The starting design was a nanobody of 113 residues, modelled against a ubiquitin-like domain-containing protein from Euteleosteomorpha, a group of bony fishes. All structures and outcomes here came from computation, and none was measured in an experiment. Numbering runs sequentially along each chain, without an antibody scheme.

Target sequence: MGRLYQVVVTGFKGERMTVDLCNTDEQMRSMTVEQLKNKIAVKLPPNTGNLCFRISLIFADERLDVDSKLLSDYGIQHMSVIQLVLQVDGGLSL

Starting nanobody: QVQLQESGGGLVQAGGSLRLSCAASGNLSNIPLVGWYRQAPGKEREFVAAINIKGGTGYADSVKGRFTISRDNAKNTVYLQMNSLKPEDTAVYYCASIIQGYWGQGTQVTVSS

The nanobody sat against a target helix, the stretch following it and a nearby strand. Its CDRs covered the helix: Asn30 and Gln100 hydrogen-bonded to target Asn38, Pro32 rested against Asn38 and Ala41, and Lys54 against Val42. Binder Ile99 met target Lys37, Ala41 and Ile55, while Tyr102 bonded to Asp67. The framework also took part, with Tyr37 and Trp103 against target Phe53, Phe47 against Gly49 and Asn50, and Tyr37 bonding to the backbone of Gly49 and Cys52.

## Variant 1: Asn30Leu and Asn52Gly

Together, Asn30Leu in CDR1 and Asn52Gly in CDR2 were predicted to be neutral. Position 30 lost its backbone hydrogen bond to target Asn38. Asn52 had only grazed target Leu44 and Pro46, and with glycine there, binder Ala50 settled against Pro46. The loss and gain may have offset each other, and the starting design remained the running best.

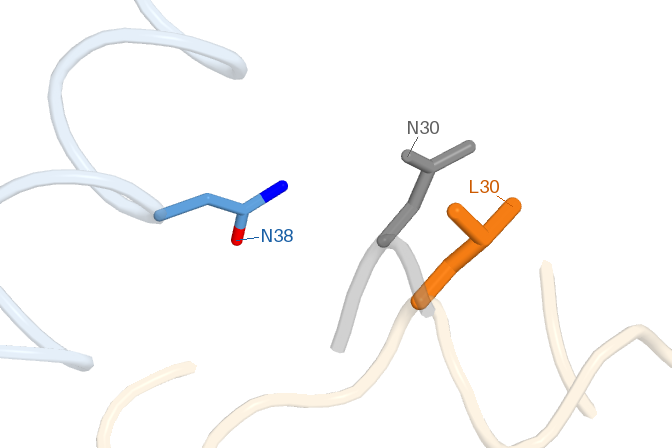
Asn30Leu beside target Asn38, with the old side chain in gray, the new one in orange and target residues in blue. Only one of the repeated predictions is pictured each time, with dashes for its possible hydrogen bonds; only those that persist from model to model count as bonds in the text.

## Variant 2: Ile53Thr and Lys54Glu

The CDR2 pair Ile53Thr and Lys54Glu left the ranking about where it was. Threonine, like isoleucine, only brushed target Val42, and glutamate gave up lysine's packing there. Binder Ile99 traded its contact with target Lys37 for a backbone hydrogen bond to Ile55. Tolerance of a charge reversal suggested that the lysine's charge mattered little.

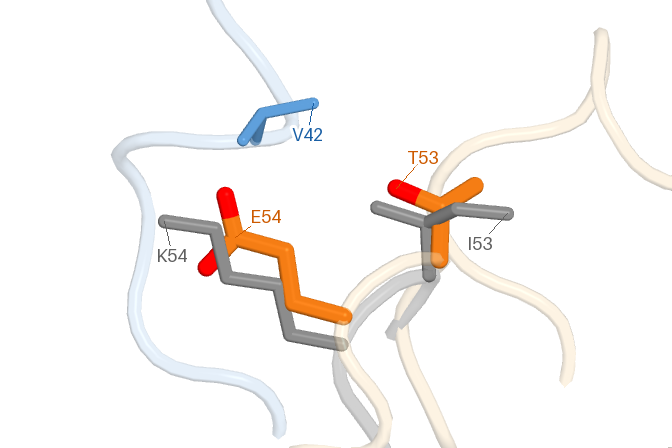
Lys54Glu and Ile53Thr near target Val42.

## Variant 3: Tyr102Glu

Predicted binding was essentially unchanged by Tyr102Glu in CDR3. The hydrogen bond to target Asp67 disappeared, leaving only a faint contact with Phe53. That bond was apparently dispensable, perhaps because water can satisfy an exposed aspartate equally well.

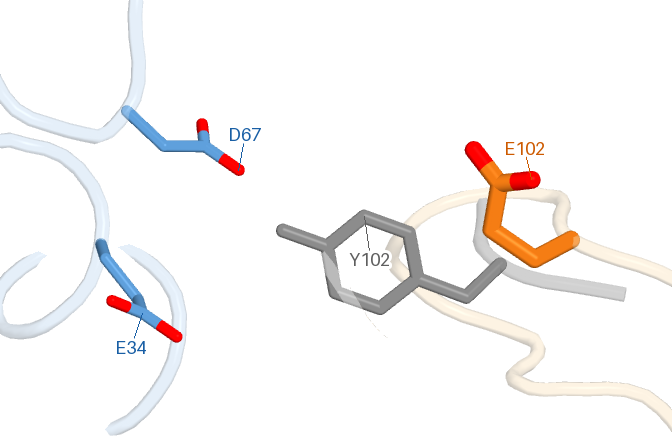
Tyr102Glu with target Glu34 and Asp67.

## Variant 4: Gly58Ala and Ile98Glu

With Gly58Ala in CDR2 and Ile98Glu in CDR3, the variant ranked lower. It could not be placed reliably on the target, so its contacts were unknown. Gly58 had lain near target Pro46, and Ile98 near Gly49, Phe53, Arg54 and Ile55. Burying a carboxylate in that largely nonpolar patch would be costly, although this pair alone could not assign blame.

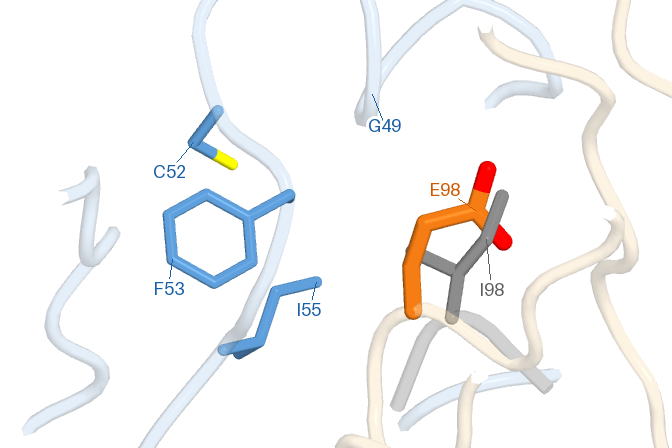
Ile98Glu with target Gly49, Cys52, Phe53 and Ile55.

## Variant 5: Gln100Tyr

Gln100Tyr in CDR3 performed on a par with the running best in silico. Tyrosine kept the hydrogen bond to target Asn38 and laid its ring against Glu34, Lys37 and Asp67, while binder Tyr102 lost its bond to Asp67. There was room for a ring, but the extra contact brought no net gain.

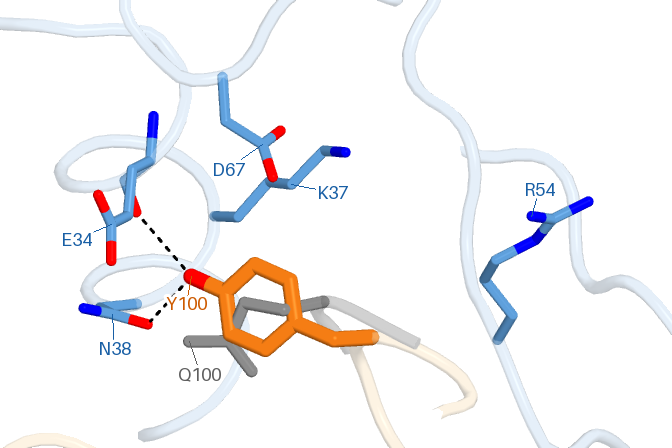
Gln100Tyr among target Glu34, Lys37, Asn38, Arg54 and Asp67.

## Variant 6: Ile53Glu

Ile53Glu in CDR2 was predicted to be neutral. Glutamate made fuller contact with target Val42 than isoleucine had, and binder Pro32 also reached Val42, while Ile99 slipped off Lys37. Position 53 probably lay at the rim, where a charged tip could stay in water.

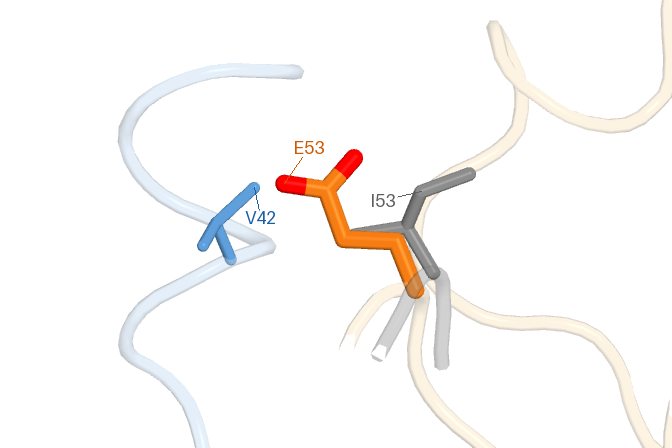
Ile53Glu next to target Val42.

## Variant 7: Leu33Gly

Leu33Gly in CDR1 underperformed in silico, and no dependable binding arrangement emerged. Leucine had made only glancing contact with target Pro45 and Pro46, which hardly explained the drop. Glycine may have loosened the loop or removed bulk that supported this face of the nanobody.

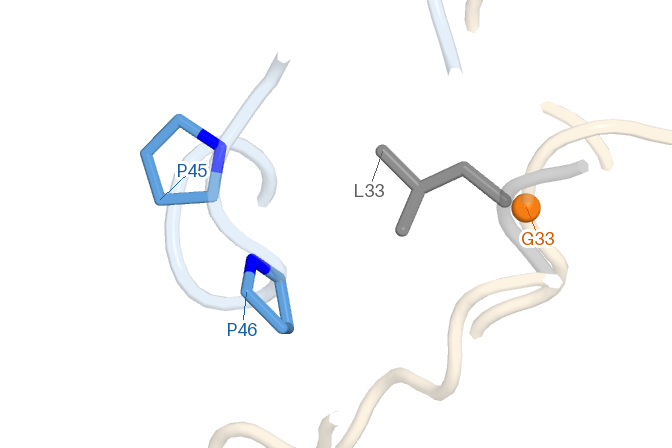
Leu33Gly, laid onto the earlier design's pose, with target Pro45 and Pro46.

## Variant 8: Pro32Ile

Pro32Ile in CDR1 ranked level with the running best. Isoleucine leaned on target Asn38 and Ala41 just as proline had, so a branched side chain seemed to offer nothing extra against the helix.

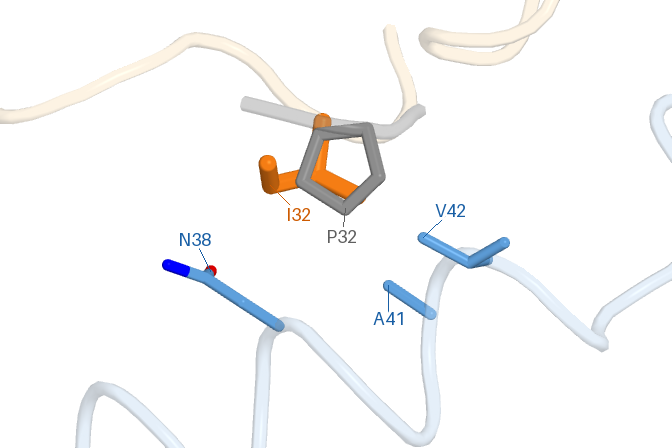
Pro32Ile facing target Asn38, Ala41 and Val42.

## Variant 9: Gly58Ala and Ile98Tyr

Combining Gly58Ala with Ile98Tyr made little difference to predicted binding. Alanine met target Pro46 and Asn47. Tyrosine lay against Thr48, Gly49 and Ile55, bonded to the Gly49 backbone, and paired its own backbone with that of Ile55. Binder Pro32 also reached Val42, yet these additions did not lift the ranking. Since Gly58Ala was tolerated here, glutamate became the likelier cause of the drop in variant 4.

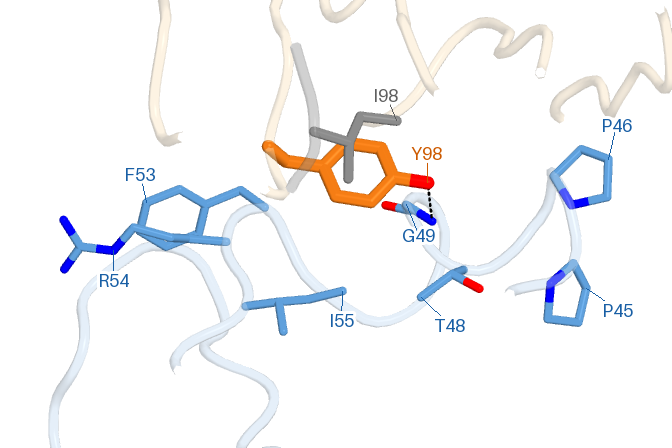
Ile98Tyr with target residues including Thr48, Gly49, Phe53 and Ile55.

## Variant 10: Asn52Ala

Asn52Ala alone neither raised nor lowered the ranking appreciably. Alanine stayed just within reach of target Pro46, while binder Ala50 closed onto Pro46 and Pro32 onto Val42. As in variant 1, the asparagine appeared expendable, and the starting design was still the running best.

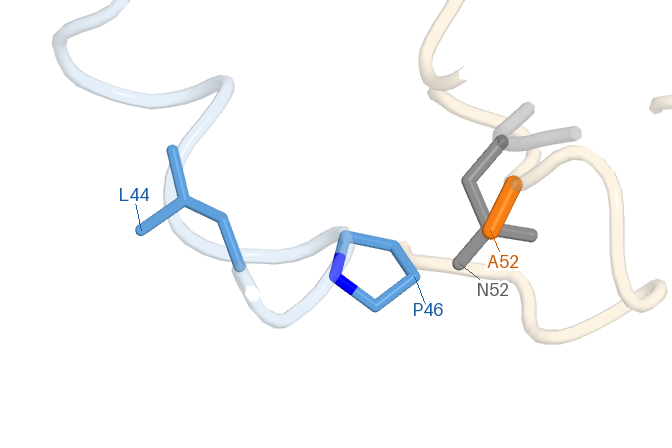
Asn52Ala near target Leu44 and Pro46.

## Variant 11: Leu33Phe and Ile99Val

Leu33Phe in CDR1 with Ile99Val in CDR3 outperformed the starting design in silico and became the running best. Where leucine had skimmed the surface, phenylalanine spread across target Leu44, Pro46, Thr48 and Gly49. Valine kept Lys37 and Ala41 but no longer reached Ile55, and binder Pro32 gained Val42. A broad ring suits such a patch of nonpolar groups and backbone, making phenylalanine the plausible contributor, though neither substitution was tested alone.

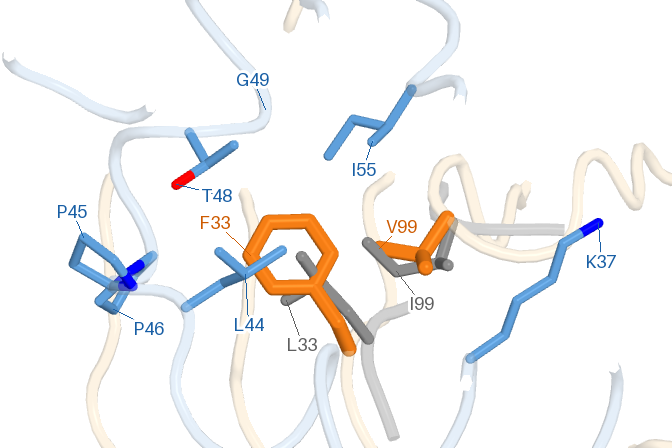
Ile99Val and Leu33Phe with target residues including Lys37, Leu44, Pro46, Gly49 and Ile55.

## Variant 12: Ala50Ser and Gln100His

Predicted binding was much stronger with Ala50Ser in CDR2 and Gln100His in CDR3, and both were carried forward. Alanine had hardly met target Pro46, whereas serine's hydroxyl could hydrogen-bond to its backbone with little added bulk. Histidine preserved the bond to target Asn38 and added packing against Lys37 and Asn38. Either could have driven the gain, and the neutral Gln100Tyr result showed that a ring at 100 was no guarantee.

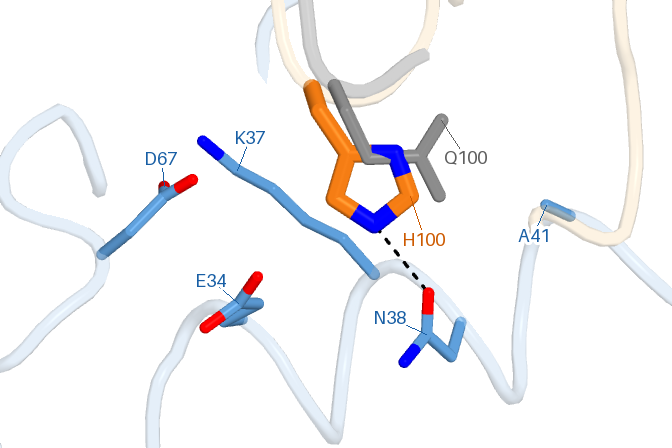
Gln100His among target Glu34, Lys37, Asn38, Ala41 and Asp67.

## Variant 13: Phe33Ile and Gly58Ser

Phe33Ile together with Gly58Ser ranked far lower than the running best. Isoleucine held on to target Leu44 but lost Pro46, Thr48 and Gly49, while serine picked up Asn47. This fitted the idea that position 33 needed a ring's reach as well as hydrophobicity, although serine may have shared the blame.

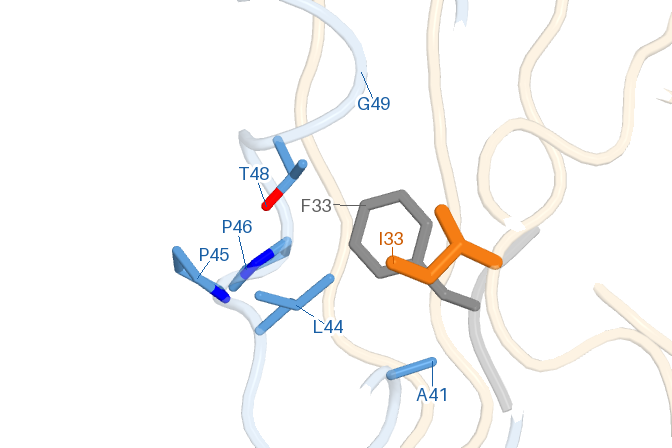
Phe33Ile with target residues including Leu44, Pro46, Thr48 and Gly49.

## Variant 14: Asn52Arg

Asn52Arg was predicted to be strongly deleterious. Arginine made far more contact than asparagine had, bonding to the backbone of target Val42 and Leu44 and pressing against Pro46. However, binder Phe33 lost Gly49. The long, charged side chain may have wedged the surfaces apart or been costly to remove from water.

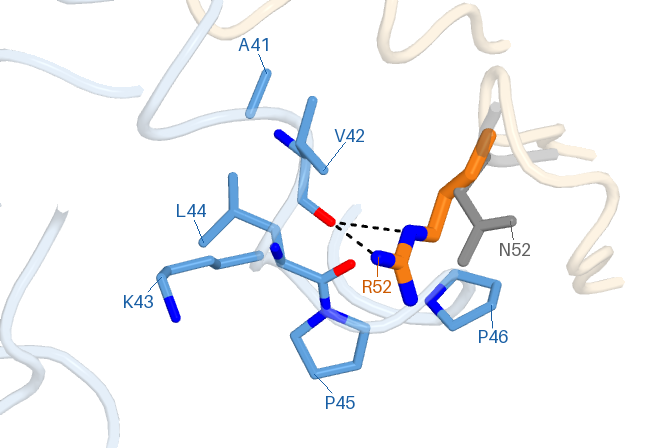
Asn52Arg along the target stretch from Ala41 to Pro46.

## Variant 15: Asn52Tyr and Thr57Lys

The CDR2 substitutions Asn52Tyr and Thr57Lys underperformed by a wide margin in silico. Tyrosine bonded to the backbone of target Leu44 and covered Leu44, Pro45 and Pro46, while position 57 stayed marginal to Pro46. Binder Asn30 regained its backbone bond to Asn38, but Phe33 lost Leu44, Thr48 and Gly49. Although tyrosine was not tested alone, the parallel with arginine suggested that bulk at 52 competed with Phe33 for the same surface.

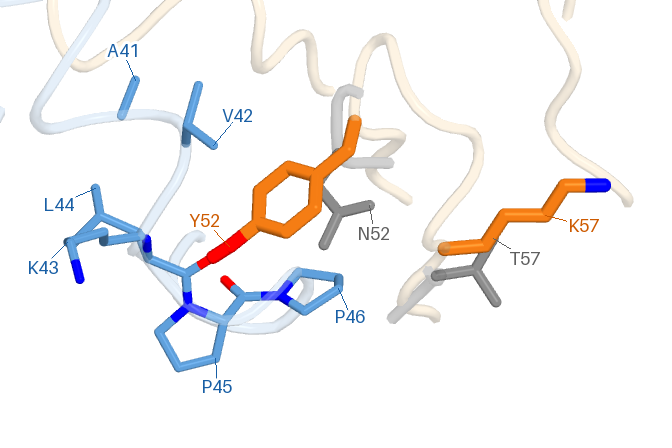
Asn52Tyr and Thr57Lys with the target stretch from Ala41 to Pro46.

## Variant 16: Leu28Ile and Tyr102Trp

Leu28Ile in CDR1 plus Tyr102Trp in CDR3 was predicted to be neutral, and neither was kept. Position 28 remained at the fringe of target Glu34 and Asn38. Tyr102 had by then been hydrogen-bonding to both Glu34 and Asp67, and tryptophan kept the Asp67 bond while resting against Glu34. As with Tyr102Glu, this position seemed permissive.

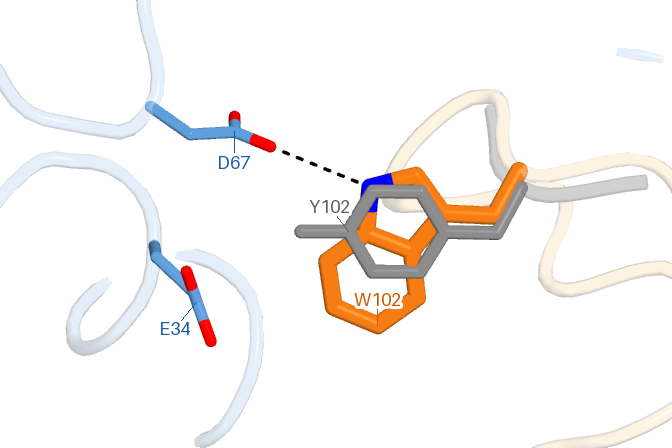
Tyr102Trp beside target Glu34 and Asp67.

## Variant 17: Pro32Ala

Pro32Ala in CDR1 ranked far higher and became the running best. Alanine retained contact with target Ala41 and Val42 and formed a backbone hydrogen bond to Asn38. Binder Val2 gained a backbone bond to Glu34, Leu28 moved against Glu34, and Asn30 bonded through its backbone to Asn38, while His100 lost its Asn38 bond.

Replacing proline frees a backbone NH, but isoleucine had done that without benefit, albeit in the starting design. Alanine's small size probably mattered too, letting the loop settle closer to the helix.

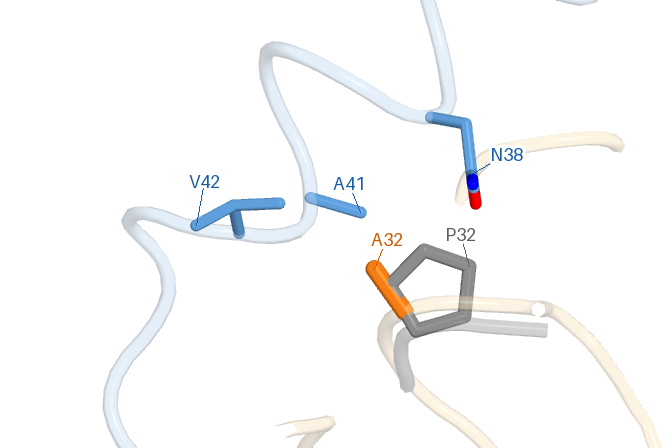
Pro32Ala facing target Asn38, Ala41 and Val42.

## Variant 18: Asn52Arg and Ile53Arg

Predicted binding was much weaker with Asn52Arg and Ile53Arg. Arg52 again bonded to the backbone of target Val42 and Leu44 and met Pro46, while Arg53 largely gave up isoleucine's packing against Val42. Binder His100 recovered its bond to Asn38, but Val2 lost Glu34, and Leu28 lost Glu34 and Asn38. Given variant 14, Arg52 could account for the drop, leaving the role of Arg53 uncertain.

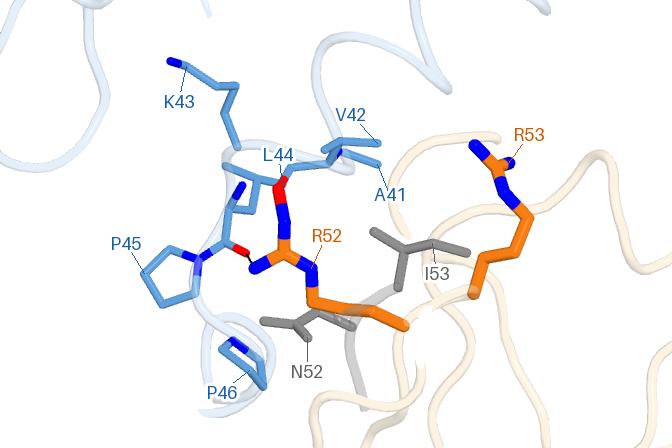
Asn52Arg and Ile53Arg along the target stretch from Ala41 to Pro46.

## The resulting design

Variant 17 was the overall best, carrying Pro32Ala, Leu33Phe, Ala50Ser, Ile99Val and Gln100His. It ranked far higher than the starting design, and its interface was predicted with confidence.

Final nanobody: QVQLQESGGGLVQAGGSLRLSCAASGNLSNIAFVGWYRQAPGKEREFVASINIKGGTGYADSVKGRFTISRDNAKNTVYLQMNSLKPEDTAVYYCASIVHGYWGQGTQVTVSS

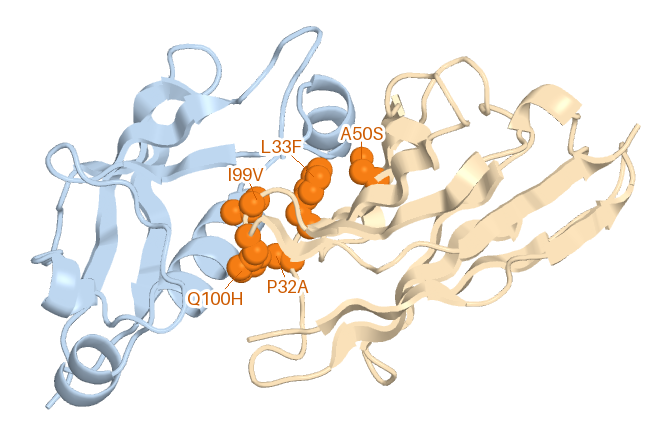
The whole final complex, with the target in pale blue, the binder in pale orange and the side chains that differ from the start as orange spheres.

## What this target wants from a binder

Along the target helix from Glu34 to Val42, the predictions favored a close-fitting CDR1 with a small residue at binder position 32, its backbone free to bond to Asn38. On the target's Leu44 to Gly49 stretch, they favored an aromatic ring at 33 and a small hydroxyl at 50 for the Pro46 backbone. Valine at 99 and histidine at 100 fitted beside target Lys37. Those last four choices arrived in pairs, so their individual worth remained uncertain.

Target Phe53 and Ile55 were matched by a hydrophobic residue at binder position 98, with framework Tyr37, Arg45 and Trp103 also covering Phe53, though the framework was never varied. Positions 53, 54 and 102 tolerated several changes without gain.

The predictions argued against glycine or isoleucine at 33, glutamate at 98, and bulky residues at 52, where small ones were tolerated. New hydrogen bonds from position 52 did not help when Phe33 or the contacts along the helix were displaced.